How does a small helical binder hold on to a surface where greasy and charged groups sit side by side? The target here, a DNA-binding protein or one domain of it, presents helices that mix leucines and aromatic rings with arginines and acids. A binder has to cover the nonpolar groups without leaving charges cut off from both water and a partner. Every structure and outcome that follows is computed, so all statements about binding are predictions rather than measurements.

Target sequence: MTPEIEELLERAKLSQKAAANLLRDGFANFAASRAYYSMFYMALLLFKGLSFSTHSAVIAAYGKEFAKTKLLDPEFHRLLLEAQDRRNIGDYGMIGGIEEKEAQEIIDWSKKFSRAAEKYFTQAF

Starting binder: GREEEFRRLIREAYSTEEAAERAAVEVSAGARDGSVSEAERARRRERMARLDRRADEIEDRLES

The binder has 64 residues in two helices. On the first, Glu17 hydrogen-bonds to target His55 and Glu21 forms a salt bridge with target Arg34. On the second, Arg45, Met48 and Ala49 gather around target Phe30, while Asp52 and Asp56 pair with target Arg34 and Arg87. Each design makes one replacement in the baseline, meaning the best binder so far.

## Design 1: Ala49

What happens on changing alanine 49 to leucine, in the binder's second helix?

Prediction: The design ranks far lower. Ala49 rests against target Phe30, and with leucine there the binder finds no reliable placement. The space beside the ring probably fits little more than a methyl group.

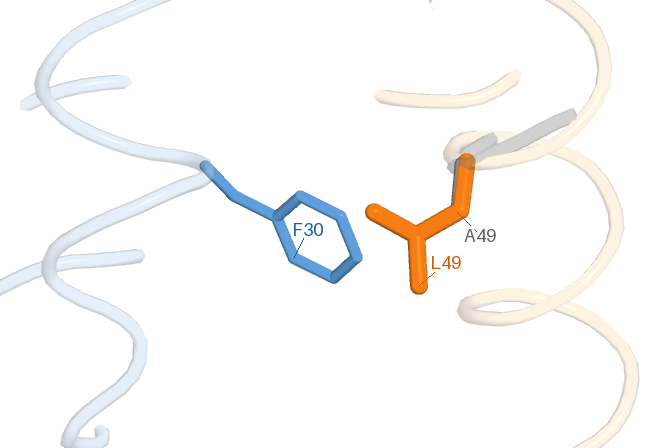
Alanine 49 to leucine, overlaid on the baseline pose beside target Phe30, with the old side chain gray, the new one orange and target residues blue. Dashes in these pictures mark polar contacts in a single prediction; some don't hold up in repeat predictions, and the text doesn't count them.

## Design 2: Ala20

How does the first helix respond to changing alanine 20 to tryptophan?

Prediction: It ranks lower. Alanine only grazes target Arg34, whereas tryptophan lies against both Arg34 and Leu22. The binder shifts, and its Glu17 leaves target Tyr37 and His55 for Tyr41. The bulky ring may force a less favorable fit.

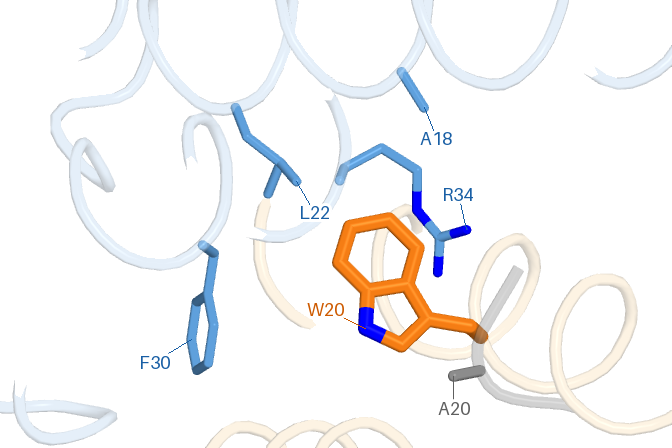
Alanine 20 to tryptophan, near target Ala18, Leu22, Phe30 and Arg34.

## Design 3: Glu57

What about glutamate 57 to tyrosine, in the second helix?

Prediction: This design ranks higher, and Tyr57 joins the baseline. Both side chains merely brush target Tyr92, so the contacts do not explain the gain. Removing a negative charge from an acidic stretch of the binder might contribute.

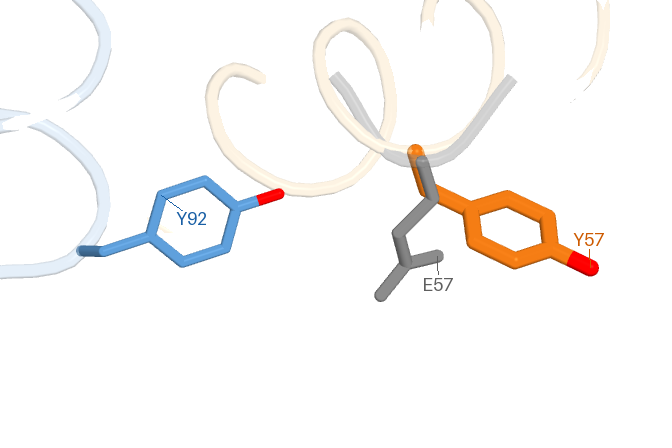
Glutamate 57 to tyrosine, beside target Tyr92.

## Design 4: Ile10

Suppose the first helix gains a charge, through isoleucine 10 to glutamate?

Prediction: The result ranks lower. Isoleucine touches target Phe52 and Ser53. Glutamate loses the ring but hydrogen-bonds to the serine, and binder Asp52 gains a bond to target Ser33. These bonds may not repay the cost of partly removing a carboxylate from water.

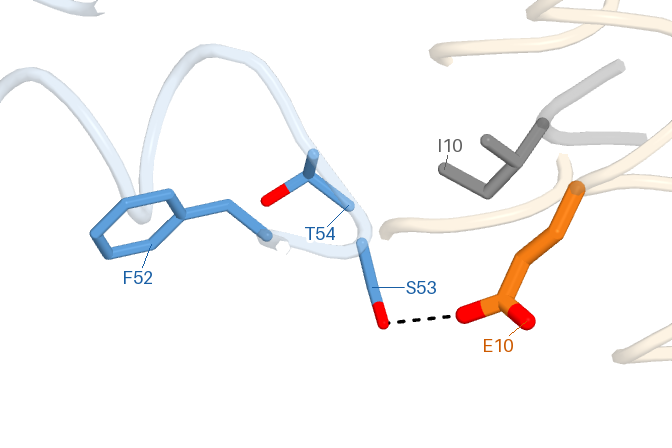
Isoleucine 10 to glutamate, with target Phe52, Ser53 and Thr54.

## Design 5: Phe6

Near the start of that helix, what does phenylalanine 6 to histidine do?

Prediction: The ranking is about the same, and Phe6 stays. Phenylalanine hardly reaches target Thr54, while histidine hydrogen-bonds to target Ser53. That bond probably just substitutes for one with water.

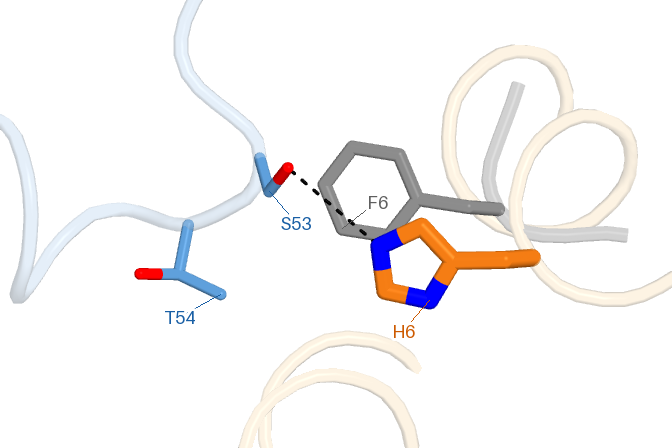
Phenylalanine 6 to histidine, near target Ser53 and Thr54.

## Design 6: Ile10

And if a side chain is trimmed, with isoleucine 10 to alanine?

Prediction: The design ranks roughly level with the baseline, which keeps Ile10. Alanine gives up target Phe52 and Ser53 and makes no lasting contact. That packing therefore seems dispensable, suggesting that glutamate's trouble here is its charge.

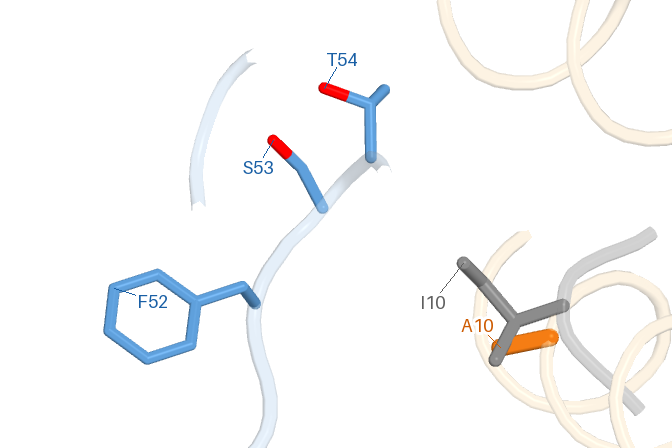
Isoleucine 10 to alanine, with target Phe52, Ser53 and Thr54.

## Design 7: Leu62

Toward the end of the second helix, how does leucine 62 to tyrosine fare?

Prediction: It ranks far lower. Leu62 sits against target Thr54, but the tyrosine variant cannot be placed with confidence. A long, rigid ring may not fit against this target loop.

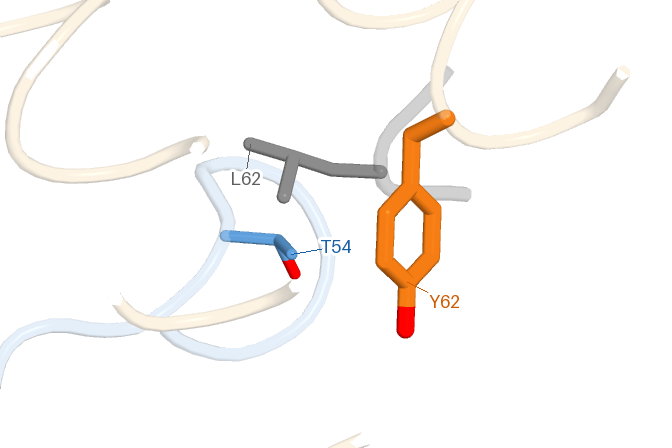
Leucine 62 to tyrosine, overlaid on the baseline pose beside target Thr54.

## Design 8: Glu59

One turn earlier, what follows from glutamate 59 to proline?

Prediction: A much lower ranking follows. Glu59 contacts target His55 and forms a salt bridge with target Arg87, while proline holds neither. The binder moves, bringing its Phe6 to target Lys48 and Gly49. Besides removing the charge, proline lacks a backbone amide hydrogen and probably distorts the helix.

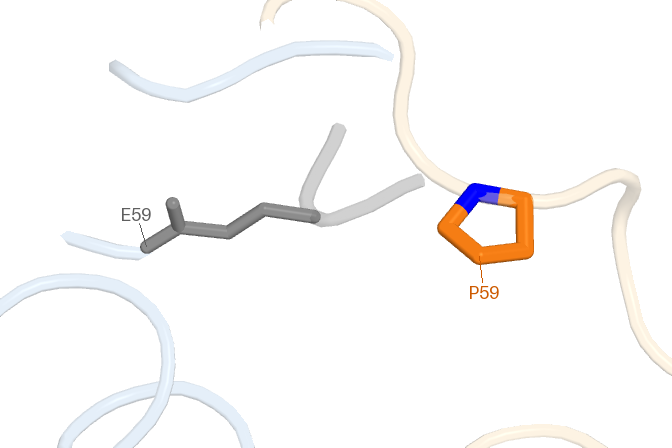
Glutamate 59 to proline, with the old binder overlaid on the new pose.

## Design 9: Ser28

Late in the first helix, what comes of serine 28 to tyrosine?

Prediction: This one ranks far lower. Serine lies at the fringe of target Asn21, Leu22 and Asp25, and tyrosine yields no convincing complex. Light contact evidently need not mean room for a ring.

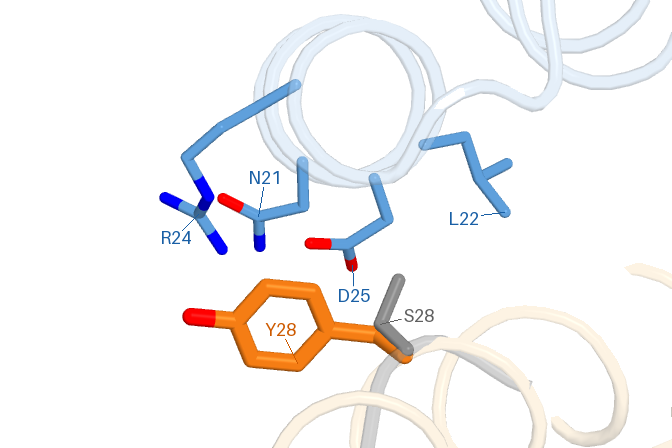
Serine 28 to tyrosine, overlaid on the baseline pose near target Asn21, Leu22, Arg24 and Asp25.

## Design 10: Ala24

What is the effect of alanine 24 to valine, on the same helix face?

Prediction: The design ranks much lower. Ala24 nestles against target Arg34, and with valine the binding arrangement becomes uncertain. The added bulk plausibly keeps the helices from approaching closely.

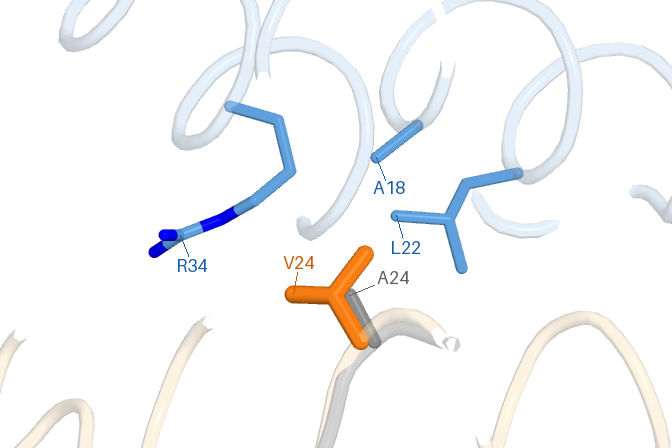
Alanine 24 to valine, overlaid on the baseline pose near target Ala18, Leu22 and Arg34.

## Design 11: Glu17

What if a charge on the first helix is reversed, with glutamate 17 to arginine?

Prediction: The reversal ranks far lower. Arginine keeps glutamate's contact with target Tyr37 and adds a hydrogen bond there, but loses the bond to target His55 and approaches target Arg87. Farther away, binder Glu63 loses its bond to target Ser56. Repulsion between the arginines is a likely cause.

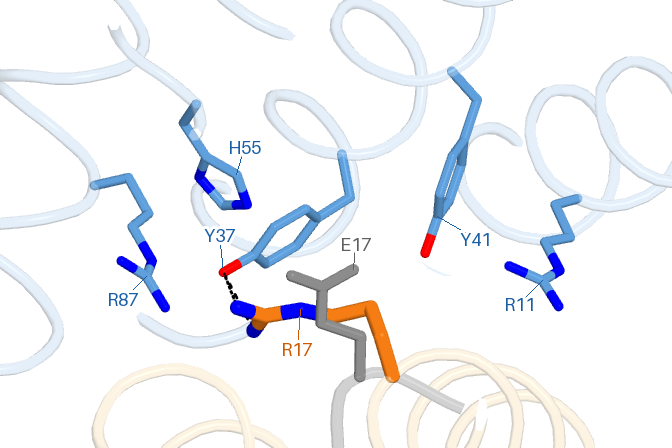
Glutamate 17 to arginine, among target Arg11, Tyr37, Tyr41, His55 and Arg87.

## Design 12: Arg45

On the second helix, how does arginine 45 to leucine compare?

Prediction: Leucine ranks lower. Either residue lies against target Phe27 and Phe30, and binder Val25 even gains contact with target Leu14, so the contacts offer no clear reason. Arginine's long chain and flat, charged tip may suit the rings better.

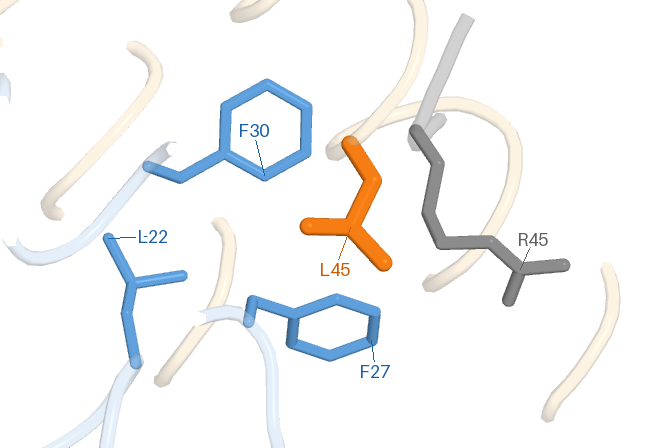
Arginine 45 to leucine, with target Leu22, Phe27 and Phe30.

## Design 13: Ala24

Leucine branches farther from the backbone than valine, so what does alanine 24 to leucine give?

Prediction: It too ranks far lower than the baseline. Alanine's contact with target Arg34 gives way to a complex with no dependable pose. Since leucine is comfortable in helices, size is the likelier problem with both replacements.

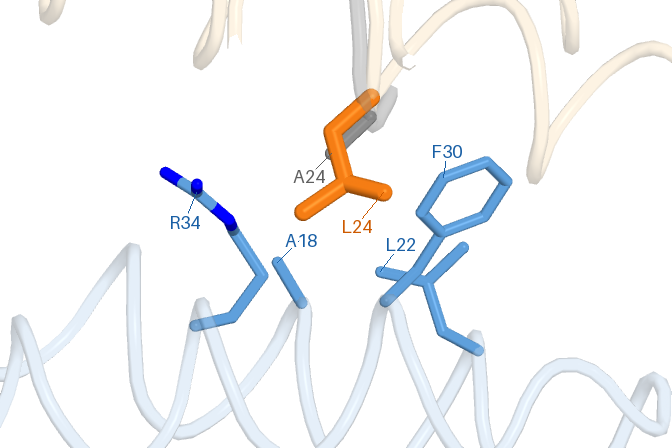
Alanine 24 to leucine, overlaid on the baseline pose near target Ala18, Leu22, Phe30 and Arg34.

## Design 14: Ser28

What about serine 28 to threonine, which keeps the hydroxyl and adds a methyl group?

Prediction: Even this ranks far lower. Where serine skims target Asn21, Leu22 and Asp25, threonine leaves the binder's position unresolved. Together with the tyrosine result, this suggests a tight limit on size.

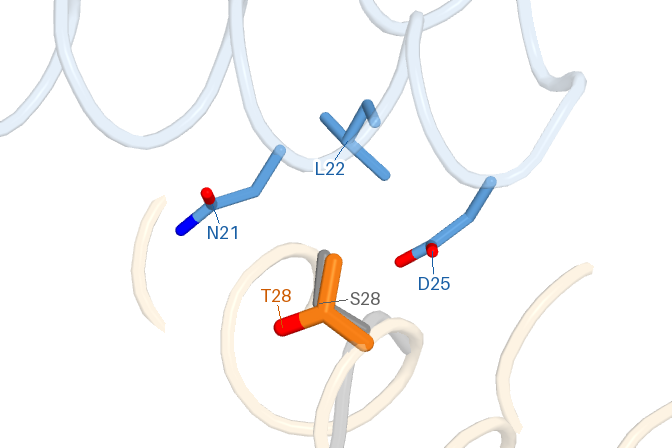
Serine 28 to threonine, overlaid on the baseline pose near target Asn21, Leu22 and Asp25.

## Design 15: Ala20

With Tyr57 now in the binder, how does alanine 20 to tryptophan turn out?

Prediction: Against this baseline it ranks far lower. Tryptophan again turns a glancing contact with target Arg34 into packing against Leu22 and Arg34, and the binder shifts. Its Glu17 trades target Tyr37 and His55 for a salt bridge with Arg34, and its Glu21 loses a bond to target Ser15. The ring seems too large in either background.

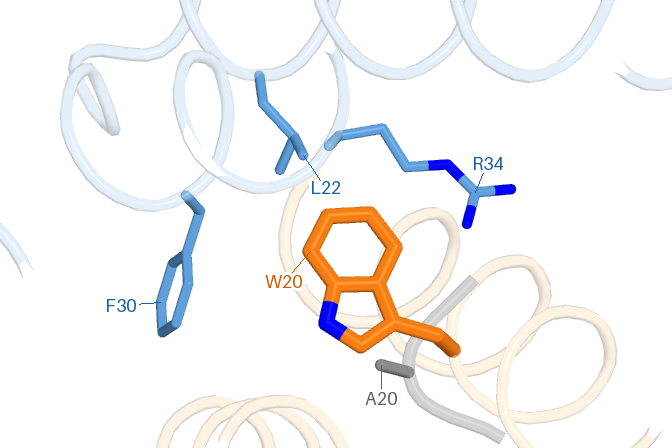
Alanine 20 to tryptophan, near target Leu22, Phe30 and Arg34.

## Design 16: Met48

In the second helix, what results from methionine 48 to leucine?

Prediction: The design ranks far higher and becomes the baseline. Methionine contacts target Phe30 and Arg34, whereas leucine contacts Phe30 and Leu22, both nonpolar. The binder shifts, bringing its Ile10, Ala13 and Tyr14 onto target Leu44, Tyr41 and Leu8, respectively. The shorter, branched side chain may let the helices settle over more hydrophobic surface.

The hydrogen bonds from binder Glu17 to target His55 and from binder Glu21 to target Ser15 disappear. They also disappear in designs 8 and 15, so their loss alone cannot tell us the outcome.

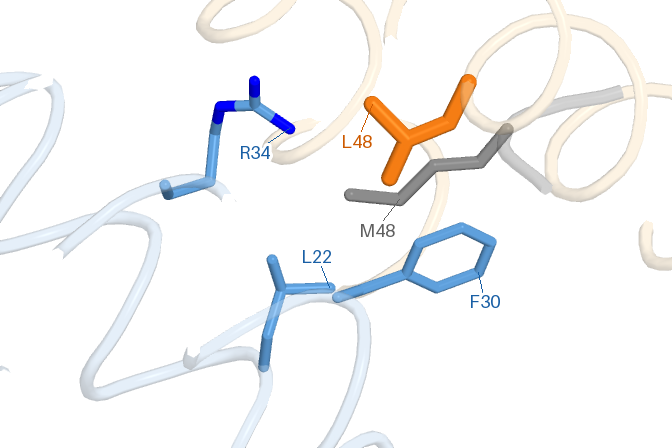
Methionine 48 to leucine, with target Leu22, Phe30 and Arg34.

## Design 17: Ser64

At the binder's C-terminus, beyond the helix, what does serine 64 to proline do?

Prediction: It ranks lower, so Ser64 remains. Serine has only faint contact with target Ser56, and proline with target His55. Such marginal contacts leave the drop unexplained.

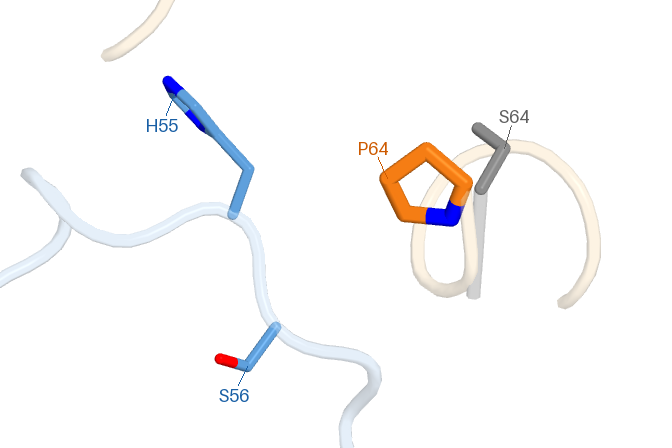
Serine 64 to proline, near target His55 and Ser56.

## What does this target want?

The best design overall carries glutamate 57 to tyrosine and methionine 48 to leucine. It ranks far higher than the start, with a confidently predicted interface.

Final binder: GREEEFRRLIREAYSTEEAAERAAVEVSAGARDGSVSEAERARRRERLARLDRRADYIEDRLES

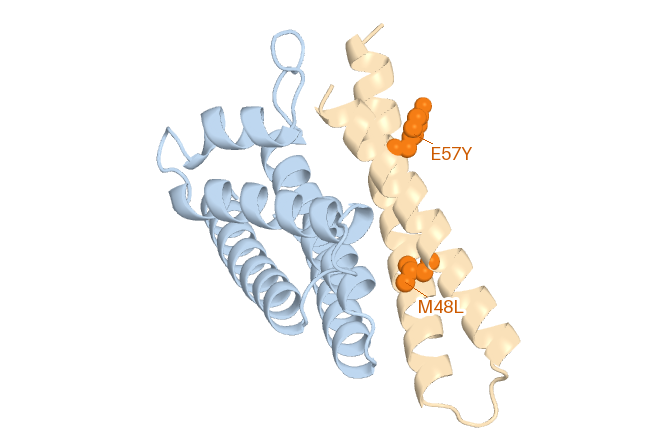
The whole final complex, with the target pale blue, the binder pale orange and the replaced side chains, Leu48 and Tyr57, as orange spheres.

The predictions favor close nonpolar cover for target Leu22, Phe27 and Phe30, supplied by binder Ala24, Val27, Arg45, Leu48 and Ala49. Leucine is preferred to methionine at 48, and arginine to leucine at 45. Tyrosine is preferred to glutamate at 57, though no contact explains why.

The final model also sets binder Ile10, Ala13 and Tyr14 on the patch formed by target Leu8, Tyr41 and Leu44, and binder Glu59, Leu62 and Glu63 against target Phe40. Binder acids meet the target's arginines: Glu17 and Asp52 pair with Arg34, Glu21 with Arg11, and Asp56 with Arg87. Many of these positions are untested, and most replacements precede the shift that comes with Leu48, so their lessons may not all transfer.

Within those limits, the predictions favor keeping alanine at binder positions 20, 24 and 49 and serine at 28. They argue against arginine at 17, glutamate at 10, tyrosine at 62 and proline at 59 or 64. The favored binder offers hydrophobic groups to the rings and leucines, acids to the arginines, and small side chains where the helices come close.